The target is a ribosomal protein eL8/eL30/eS12/Gadd45 domain-containing protein from Halolactibacillus alkaliphilus.

Target sequence: MSNEQKILNLVGLATRARCAVFGEDQILKTIRNKEAKLVLLASDIGANTGKTLTDKSIYYGIPCRTFVEEAQLSQAVGKSRRVAVAITDAGFAKKMLSLLD

Starting nanobody binder, numbered sequentially: QVQLVETGGGLVQAGGSLRLSCAASGSTSSTVAMGWFRQAPGKEREFVATIRRSDGRTYYADSVKGRFTISRDNGKNMVYLQMHSLKPEDTAIYYCAAIQLDSRRPYTTKEYWGQGTQVTVSS

Here is the predicted structure of the unmutated complex.
Amino acid sequence: MSNEQKILNLVGLATRARCAVFGEDQILKTIRNKEAKLVLLASDIGANTGKTLTDKSIYYGIPCRTFVEEAQLSQAVGKSRRVAVAITDAGFAKKMLSLLD
Amino acid sequence: QVQLVETGGGLVQAGGSLRLSCAASGSTSSTVAMGWFRQAPGKEREFVATIRRSDGRTYYADSVKGRFTISRDNGKNMVYLQMHSLKPEDTAIYYCAAIQLDSRRPYTTKEYWGQGTQVTVSS
Repeated sequence: MSNEQKILNLVGLATRARCAVFGEDQILKTIRNKEAKLVLLASDIGANTGKTLTDKSIYYGIPCRTFVEEAQLSQAVGKSRRVAVAITDAGFAKKMLSLLD
Repeated sequence: QVQLVETGGGLVQAGGSLRLSCAASGSTSSTVAMGWFRQAPGKEREFVATIRRSDGRTYYADSVKGRFTISRDNGKNMVYLQMHSLKPEDTAIYYCAAIQLDSRRPYTTKEYWGQGTQVTVSS
């Protein structure tokens, strides 16, 4: 199993465990309130949203990573049009980071 | 690679002050922000303050706003945390952080950490 597929499976698990947050406004809230432990961005995210989420992650010291495209992310979580996700559980975030880095 | 070395920690009575320093060395040109985080025993590491390299804009955790001030030197490789009105709840290991952008992947950060300096606030 590739690292990308392992990470997608973990995002699916985190979503079912209510440890994943979607939507730009909601993700920004989790960054500001320090609940976000990792921000994952689709590689085809639009420039404005990508910059906004990255800048906010930098200011609060939240790891930020680009990996798969929107279609793969959306399918892993059983949703559509998902270009970004914040992981709010430290255990999930640590495991995902070990595979990304 | 970036190396970060913290100094200035120690024991202080409640209401007292300390100044922490962090020296960054190595490949610092892609650093976009530096900051301080802390970890108390049995707790997760938490954000304290950051300073943006380009213009010096600062961000603070609510728990330290008004009491702590982050600043930097003219060369932007030294960052400081001036702490006033210290409380026992500020007791923690304080870590310096440098946040860089990865030049090869868009919207990807790299996070570098120092080894930490202990701050203990006694009542």

All structures and binding changes described here come from computation, and none has been measured.

## Design 1

Binder L101 rests on target I58. Binder Y107 lies against target L41, I45, G50, K51 and T54 and hydrogen-bonds to the A47 backbone, while binder T109 touches target I58 and hydrogen-bonds with C64 and R65. What do L101M, Y107W and T109I do together?

They are predicted to impair binding severely, and no reliable complex emerges. Tryptophan may crowd the tyrosine's site, and isoleucine lacks threonine's hydroxyl, but their effects cannot be separated.

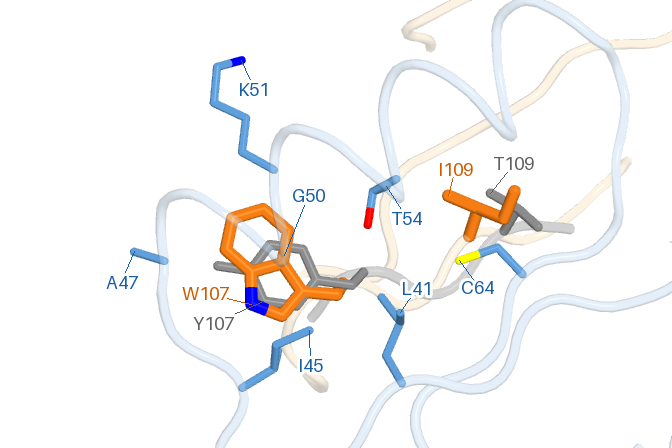
Y107W and T109I near target L41, I45, T54 and C64, with old side chains gray, new ones orange and target residues blue. These views use one predicted model apiece and draw its polar contacts as dashes; the discussion ignores those that don't recur across predictions.

## Design 2

In the starting binder, L101 touches target I58, and E111 lies on target P63 and forms a salt bridge with R65. How does L101P with E111F fare?

Predicted affinity is far lower, and the binder's placement is uncertain. Phenylalanine cannot pair with arginine's charge as glutamate does, which is a plausible cause.

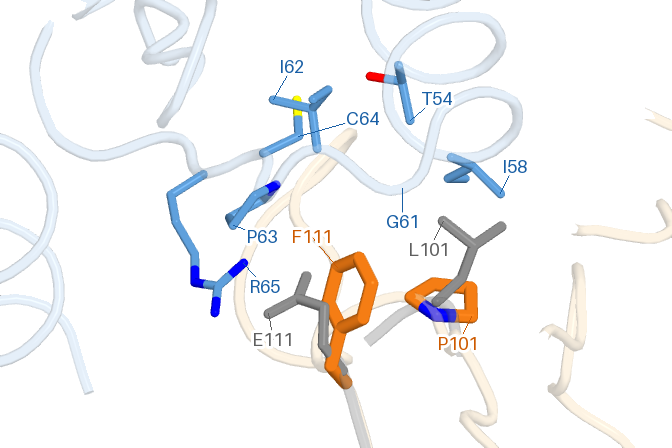
E111F and L101P near target I58, P63 and R65.

## Design 3

Binder T50 touches target Y59 and hydrogen-bonds to its backbone. Binder R105 only grazes target T66 and L100, and Y107 occupies the patch around target I45 and G50. What follows from T50I, R105K and Y107D?

A large loss is predicted, with no dependable bound structure. A short, charged aspartate probably suits the tyrosine's largely nonpolar site poorly, and isoleucine removes the hydroxyl at 50. The starting binder remains the working design.

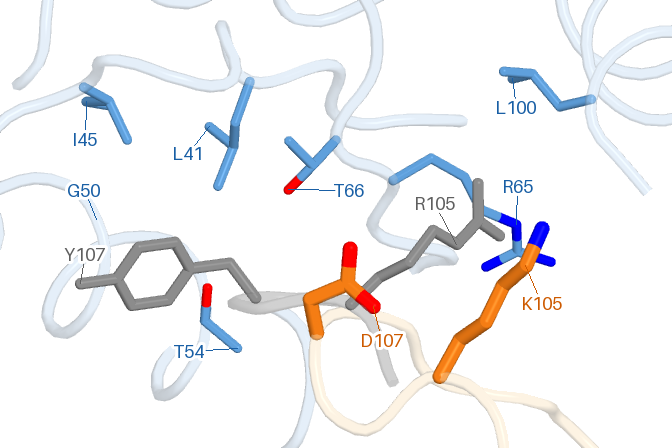
Y107D and R105K, overlaid on the earlier pose, near target L41, I45, T54 and T66.

## Design 4

Binder Y59 sits against the target's own Y59, while binder S103 has no lasting target contact. What happens with Y59V and S103P?

The pair is predicted to improve binding and joins the working design. V59 touches both target Y59 and Y60, and binder R57 settles on target Y59, although binder T108 loses its hydrogen bond to the target T66 backbone. P103 makes no steady contact. Compact valine may fit the tyrosines better, or proline may stiffen CDR3, the binder's third binding loop.

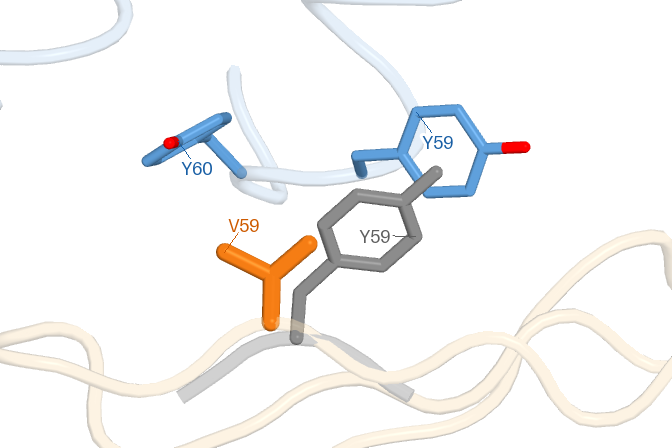
Y59V beside target Y59 and Y60.

## Design 5

Binder T50, R57 and V59 all touch target Y59, with T50 also bonding to its backbone and V59 reaching target Y60. Where do T50S, R57I and V59Q lead?

Predicted affinity is lower. S50 keeps the backbone bond but loses the packing, and I57 still touches target Y59. Q59 adds a hydrogen bond to that tyrosine but leaves target Y60. Reduced nonpolar contact may outweigh both this bond and those binder T108 gains to target T66.

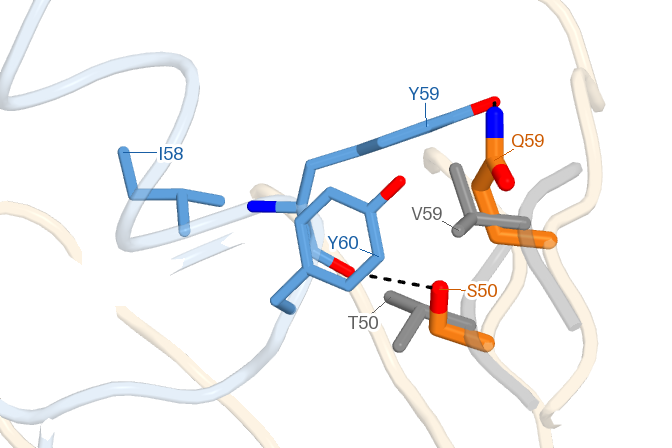
V59Q and T50S near target I58, Y59 and Y60.

## Design 6

Binder T50 and V59 lie against target Y59, and T109 bonds with target C64 and R65 through both backbone and side chain. What is the effect of T50W, V59I and T109M?

The predicted loss is large. M109 keeps the backbone bonds and reaches target P63, but the hydroxyl's bonds vanish. W50 bonds to the target I58 backbone instead and touches Y59 and G61, while I59 keeps valine's contacts. Binder F47 and R57 lose hold of target Y60 and Y59, respectively. The missing hydroxyl and tryptophan's bulk may both contribute.

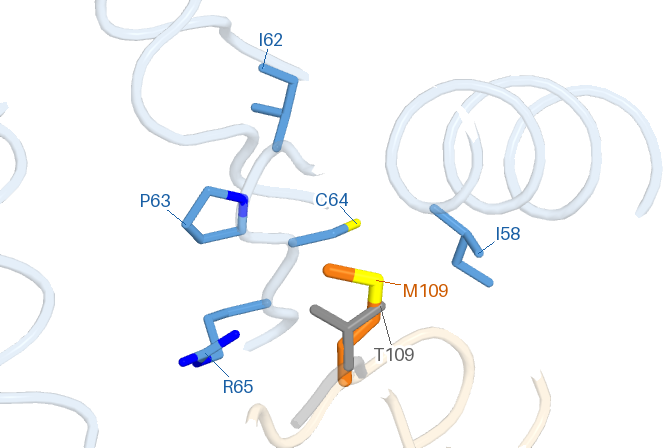
T109M near target I58, P63, C64 and R65.

## Design 7

Binder V32 touches target I58, R57 touches target Y59, and V59 spans target Y59 and Y60. How do V32A, R57S and the reversion V59Y compare?

They are predicted to impair binding. A32 and the restored tyrosine keep the same partners, but S57 hardly reaches target Y59. Shorter side chains at 32 and 57 may cover the target less well, so the reversion cannot be blamed alone.

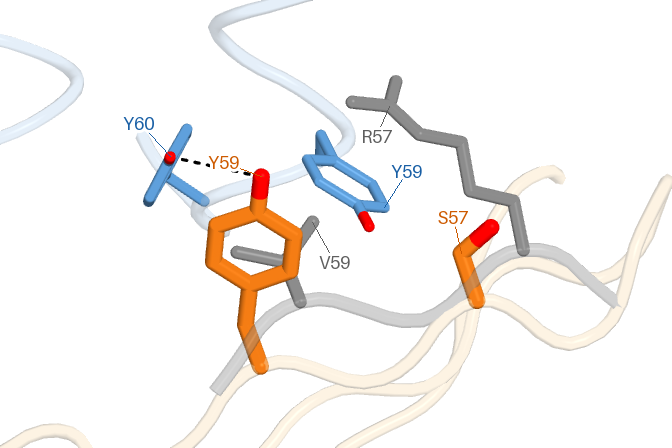
V59Y and R57S beside target Y59 and Y60.

## Design 8

Binder Y107 spans the patch from target L41 to T54, and T109 lies on target I58 while bonding with C64 and R65. What comes of Y107I and T109W?

Predicted affinity falls sharply, and the model finds no convincing arrangement. Isoleucine lacks the tyrosine's reach and hydroxyl, and tryptophan is probably too large to sit so close to the target strand.

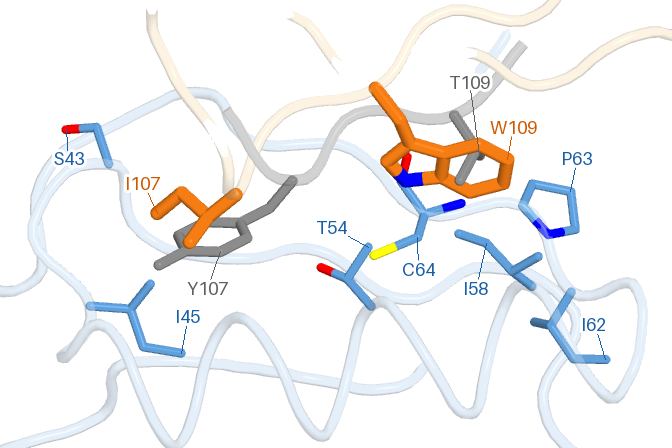
Y107I and T109W near target I45, T54, I58 and C64.

## Design 9

Binder I99 rests on target I58, and Y107 reaches across to target I45 and the A47 backbone. What do I99T and Y107P bring?

They bring a large predicted loss. T99 still touches target I58, but P107 retains only target L41 and T54. Binder L101 leaves target I58, and P106 loses its backbone bond to target T66. Proline probably leaves the tyrosine's site underfilled and may distort the loop.

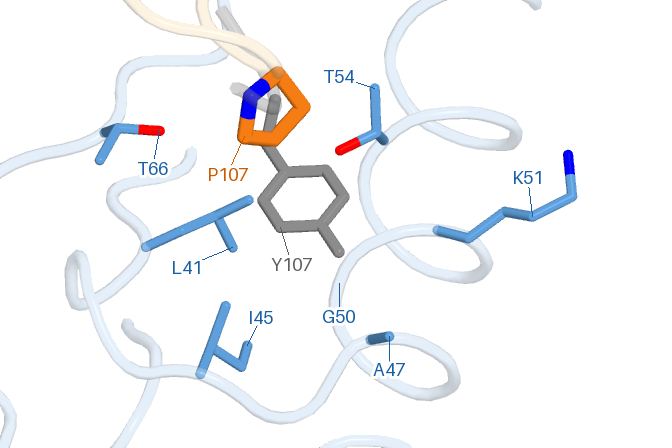
Y107P near target L41, I45, A47 and T54.

## Design 10

Binder V32, in CDR1, lies against target I58. What does V32K do by itself?

Predicted affinity is higher, and the mutation enters the working design. K32 still touches target I58, presumably through its hydrocarbon stem. Binder I99 gains contact with target G61, and T108 hydrogen-bonds to target T66. No salt bridge appears for the lysine, so the benefit may come from a small adjustment of the loops.

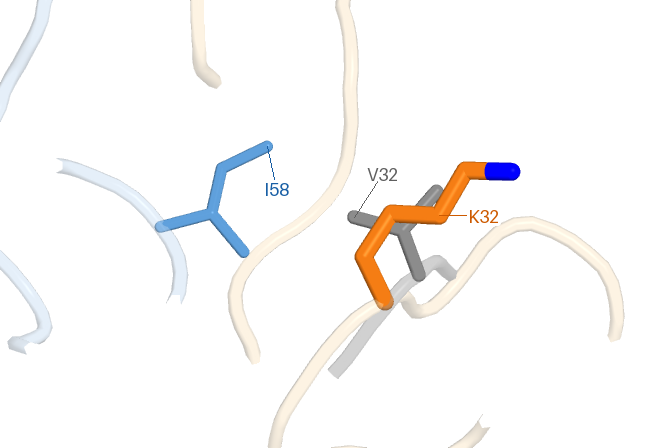
V32K beside target I58.

## Design 11

Binder T31 has no steady target contact, L101 touches target I58, and T108 hydrogen-bonds to target T66. How do T31V, L101P and T108G fare?

A gain is predicted, and all three are carried forward. V31 makes no lasting contact, P101 stays on target I58, and the G108 backbone bonds to target T54. Binder A33 now touches target I58, Y107 trades target L41 and T54 for packing on A47, and P106 releases target T66. Glycine may let the loop reseat while proline steadies it. L101P is tolerated here, which casts more suspicion on E111F in design 2.

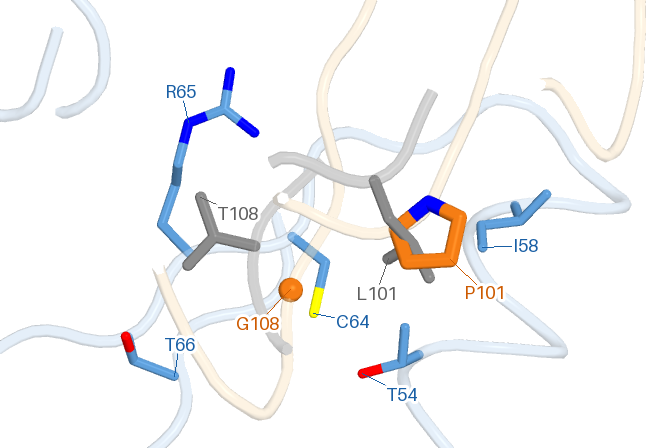
T108G and L101P near target T54, I58 and T66.

## Design 12

Binder R105 now hydrogen-bonds to target T66 and its backbone. T109 touches target S57, I58 and C64 and bonds with C64 and R65. What follows from R105S and T109I?

Binding is predicted to be much weaker, with no trustworthy complex. Isoleucine shares threonine's branched shape but lacks its hydroxyl, making T109I the likelier cause, though it is not tested alone.

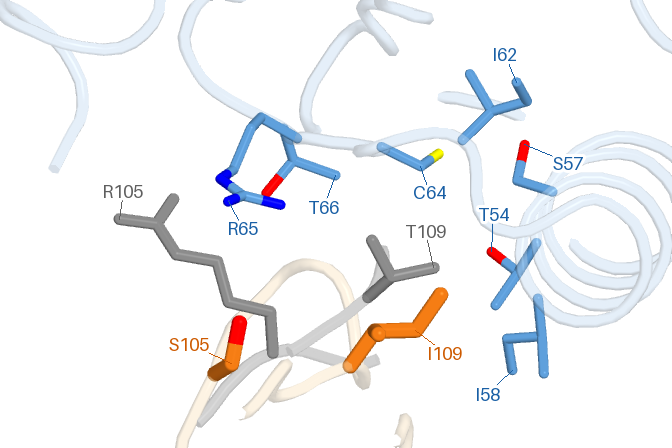
T109I and R105S, overlaid on the earlier pose, near target I58, C64, R65 and T66.

## Design 13

Binder R105 bonds to both the side chain and backbone of target T66. What does R105W do alone?

Predicted affinity is essentially unchanged, and the working design keeps arginine. W105 holds the bond to the target T66 backbone and lies against T66 and S43, while the binder Y107 backbone gains a bond to target T66. These contacts may offset the lost side-chain bond, and a positive charge seems unnecessary here.

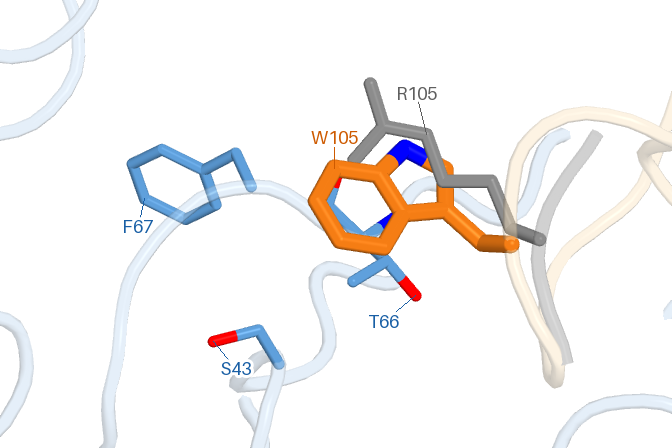
R105W near target S43, T66 and F67.

## Design 14

Binder Q100 only brushes target I58, R105 bonds to target T66, and Y107 covers target I45, A47, G50 and K51. What happens with Q100K, R105L and Y107N?

A steep loss is predicted, and the binding geometry is unresolved. Since position 105 accepts an uncharged replacement, suspicion falls mainly on asparagine, which is probably too small and polar to replace the ring.

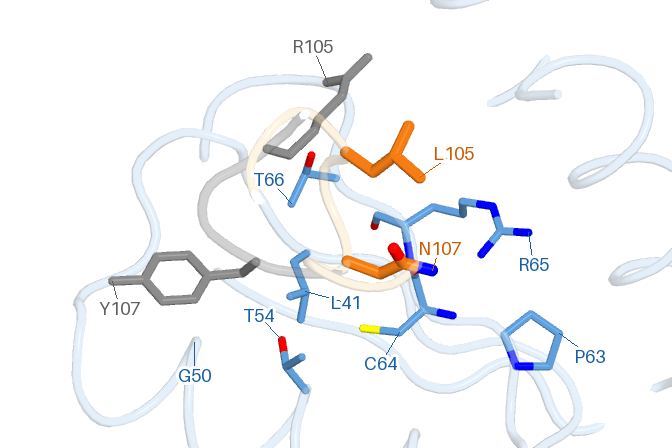
Y107N and R105L, overlaid on the earlier pose, near target L41, G50, T54 and T66.

## Design 15

Binder P101 rests on target I58, and the G108 backbone bonds to target T54. Where do P101S and G108F lead?

Predicted affinity is far lower. S101 scarcely touches target I58, and F108 lies on target R65 and T66 without the T54 bond. Binder P106 and Y107 recover their earlier contacts, but A33 leaves target I58, and framework residues E44 and Y60 lose target A90 and K34, respectively. The bulky ring may undo the loop's reseating while serine weakens its nonpolar contact.

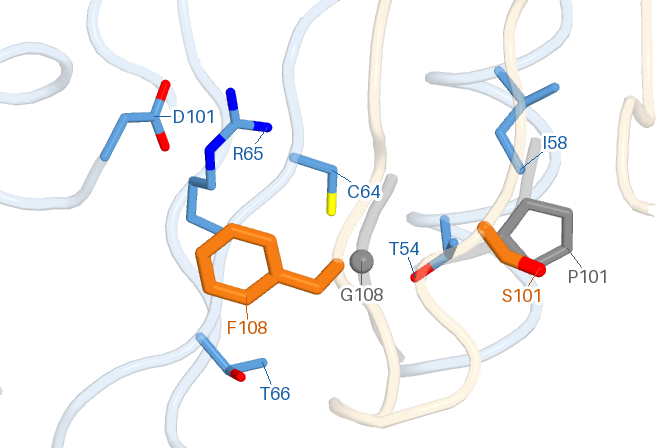
G108F and P101S near target T54, I58, R65 and T66.

## Design 16

Binder R52 lies on target Y59, the T58 backbone bonds to that same tyrosine, and R105 bonds to target T66. What is the effect of R52Y, T58S and R105S?

The combination is predicted to impair binding. Y52 and S58 preserve their contacts, and S105 bonds to target T66 but no longer to its backbone. That lost bond may matter, though the contacts otherwise explain little.

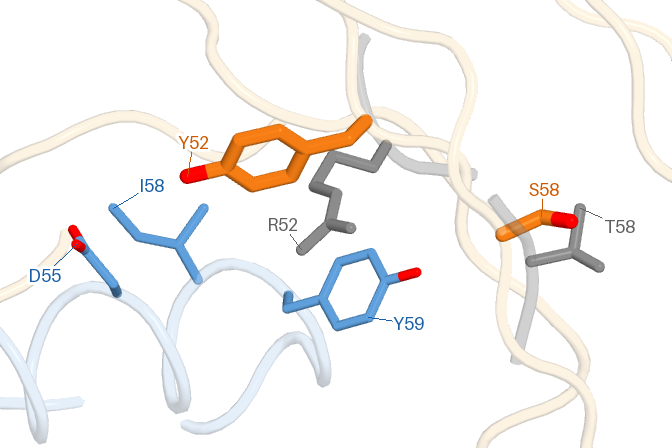
R52Y and T58S near target D55, I58 and Y59.

## Design 17

Binder E111 lies on target P63 and pairs with target R65. What does the charge reversal E111R do?

This single mutation causes a large predicted loss. R111 still touches target P63 and bonds to the G61 backbone, but the salt bridge is gone. Binder A33, I99 and E44 also lose packing, although E44 gains a salt bridge with target K94. Replacing attraction to target R65 with repulsion is the likely cause, consistent with the suspicion about E111F.

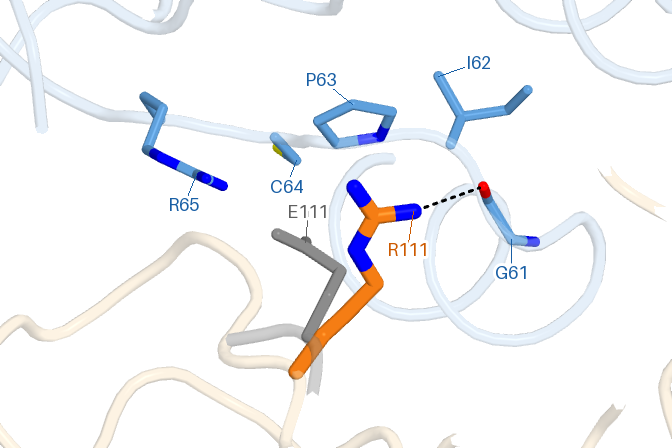
E111R near target G61, P63 and R65.

## Design 18

Binder T58 hydrogen-bonds to target Y59 through its backbone. How does T58V compare?

Predicted affinity stays about level, and the working design retains threonine. V58 makes the same backbone bond, which probably explains why this hydroxyl is dispensable.

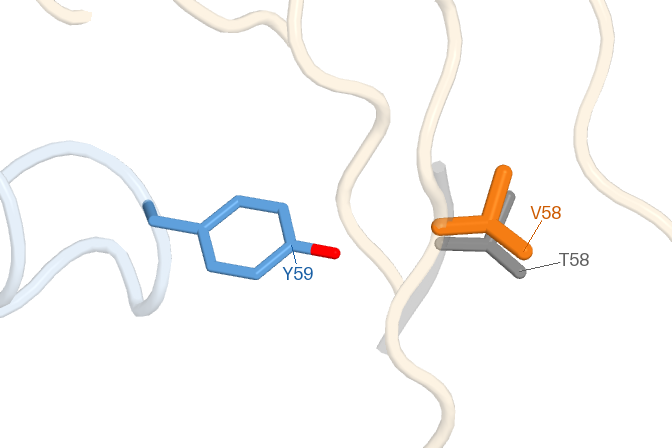
T58V beside target Y59.

## Design 19

Binder R57 touches target Y59, Y107 covers the patch around target A47, and T109 bonds with target C64 and R65. What comes of R57L, Y107V and T109Y?

They are predicted to impair binding greatly, leaving no credible bound arrangement. Valine probably underfills the site at 107, while tyrosine may overfill the one at 109.

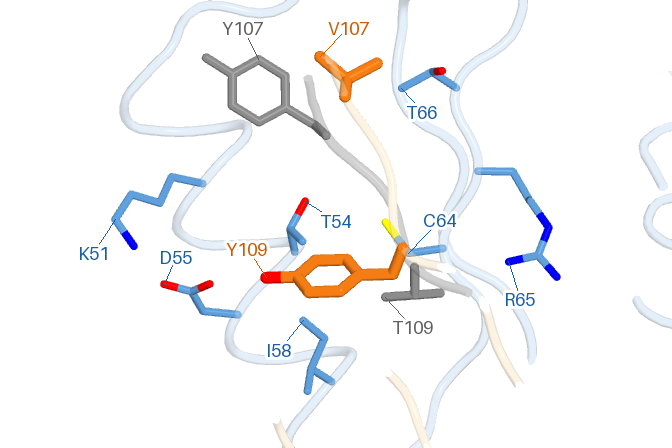
T109Y and Y107V, overlaid on the earlier pose, near target K51, T54, I58 and C64.

## What the predictions favor

Design 11 is the best overall, carrying T31V, V32K, Y59V, L101P, S103P and T108G. Its modelled interface is confident, and its predicted affinity is far higher than the starting binder's.

Final sequence: QVQLVETGGGLVQAGGSLRLSCAASGSTSSVKAMGWFRQAPGKEREFVATIRRSDGRTVYADSVKGRFTISRDNGKNMVYLQMHSLKPEDTAIYYCAAIQPDPRRPYGTKEYWGQGTQVTVSS

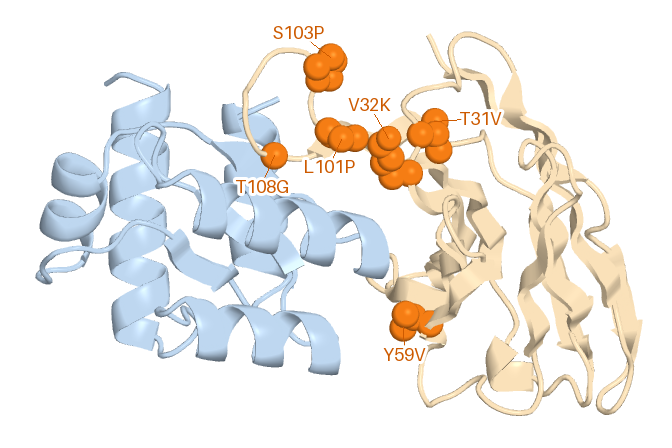
The final complex, with the target pale blue, the binder pale orange and side chains that differ from the start as orange spheres.

The predictions favor a CDR3 with tyrosine at 107 against target I45, A47, G50 and K51, threonine at 109 bonding with target C64 and R65, and glutamate at 111 pairing with target R65. Every design replacing one of these suffers a large predicted loss, although only position 111 is tested alone. Glycine at 108 accompanies a useful-looking fit against target T54.

Around target I58, the favored surface is nonpolar, supplied by binder A33, I99 and P101. Lysine at 32 improves predicted binding, perhaps indirectly. Target Y59 is held by the hydroxyl of binder T50, the side chains of R52 and R57, and a compact V59, which also meets target Y60. Binder framework residues complete the interface, with F37 on target G61, F47 on target K34 and Y60, and D62 forming a salt bridge with target K34.

Binder position 58 tolerates valine, and 105 tolerates tryptophan. The predictions argue against a positive charge at 111 and, less directly, against losing the tyrosine at 107, removing the hydroxyl at 109, or adding bulk at 50, 108 or 109.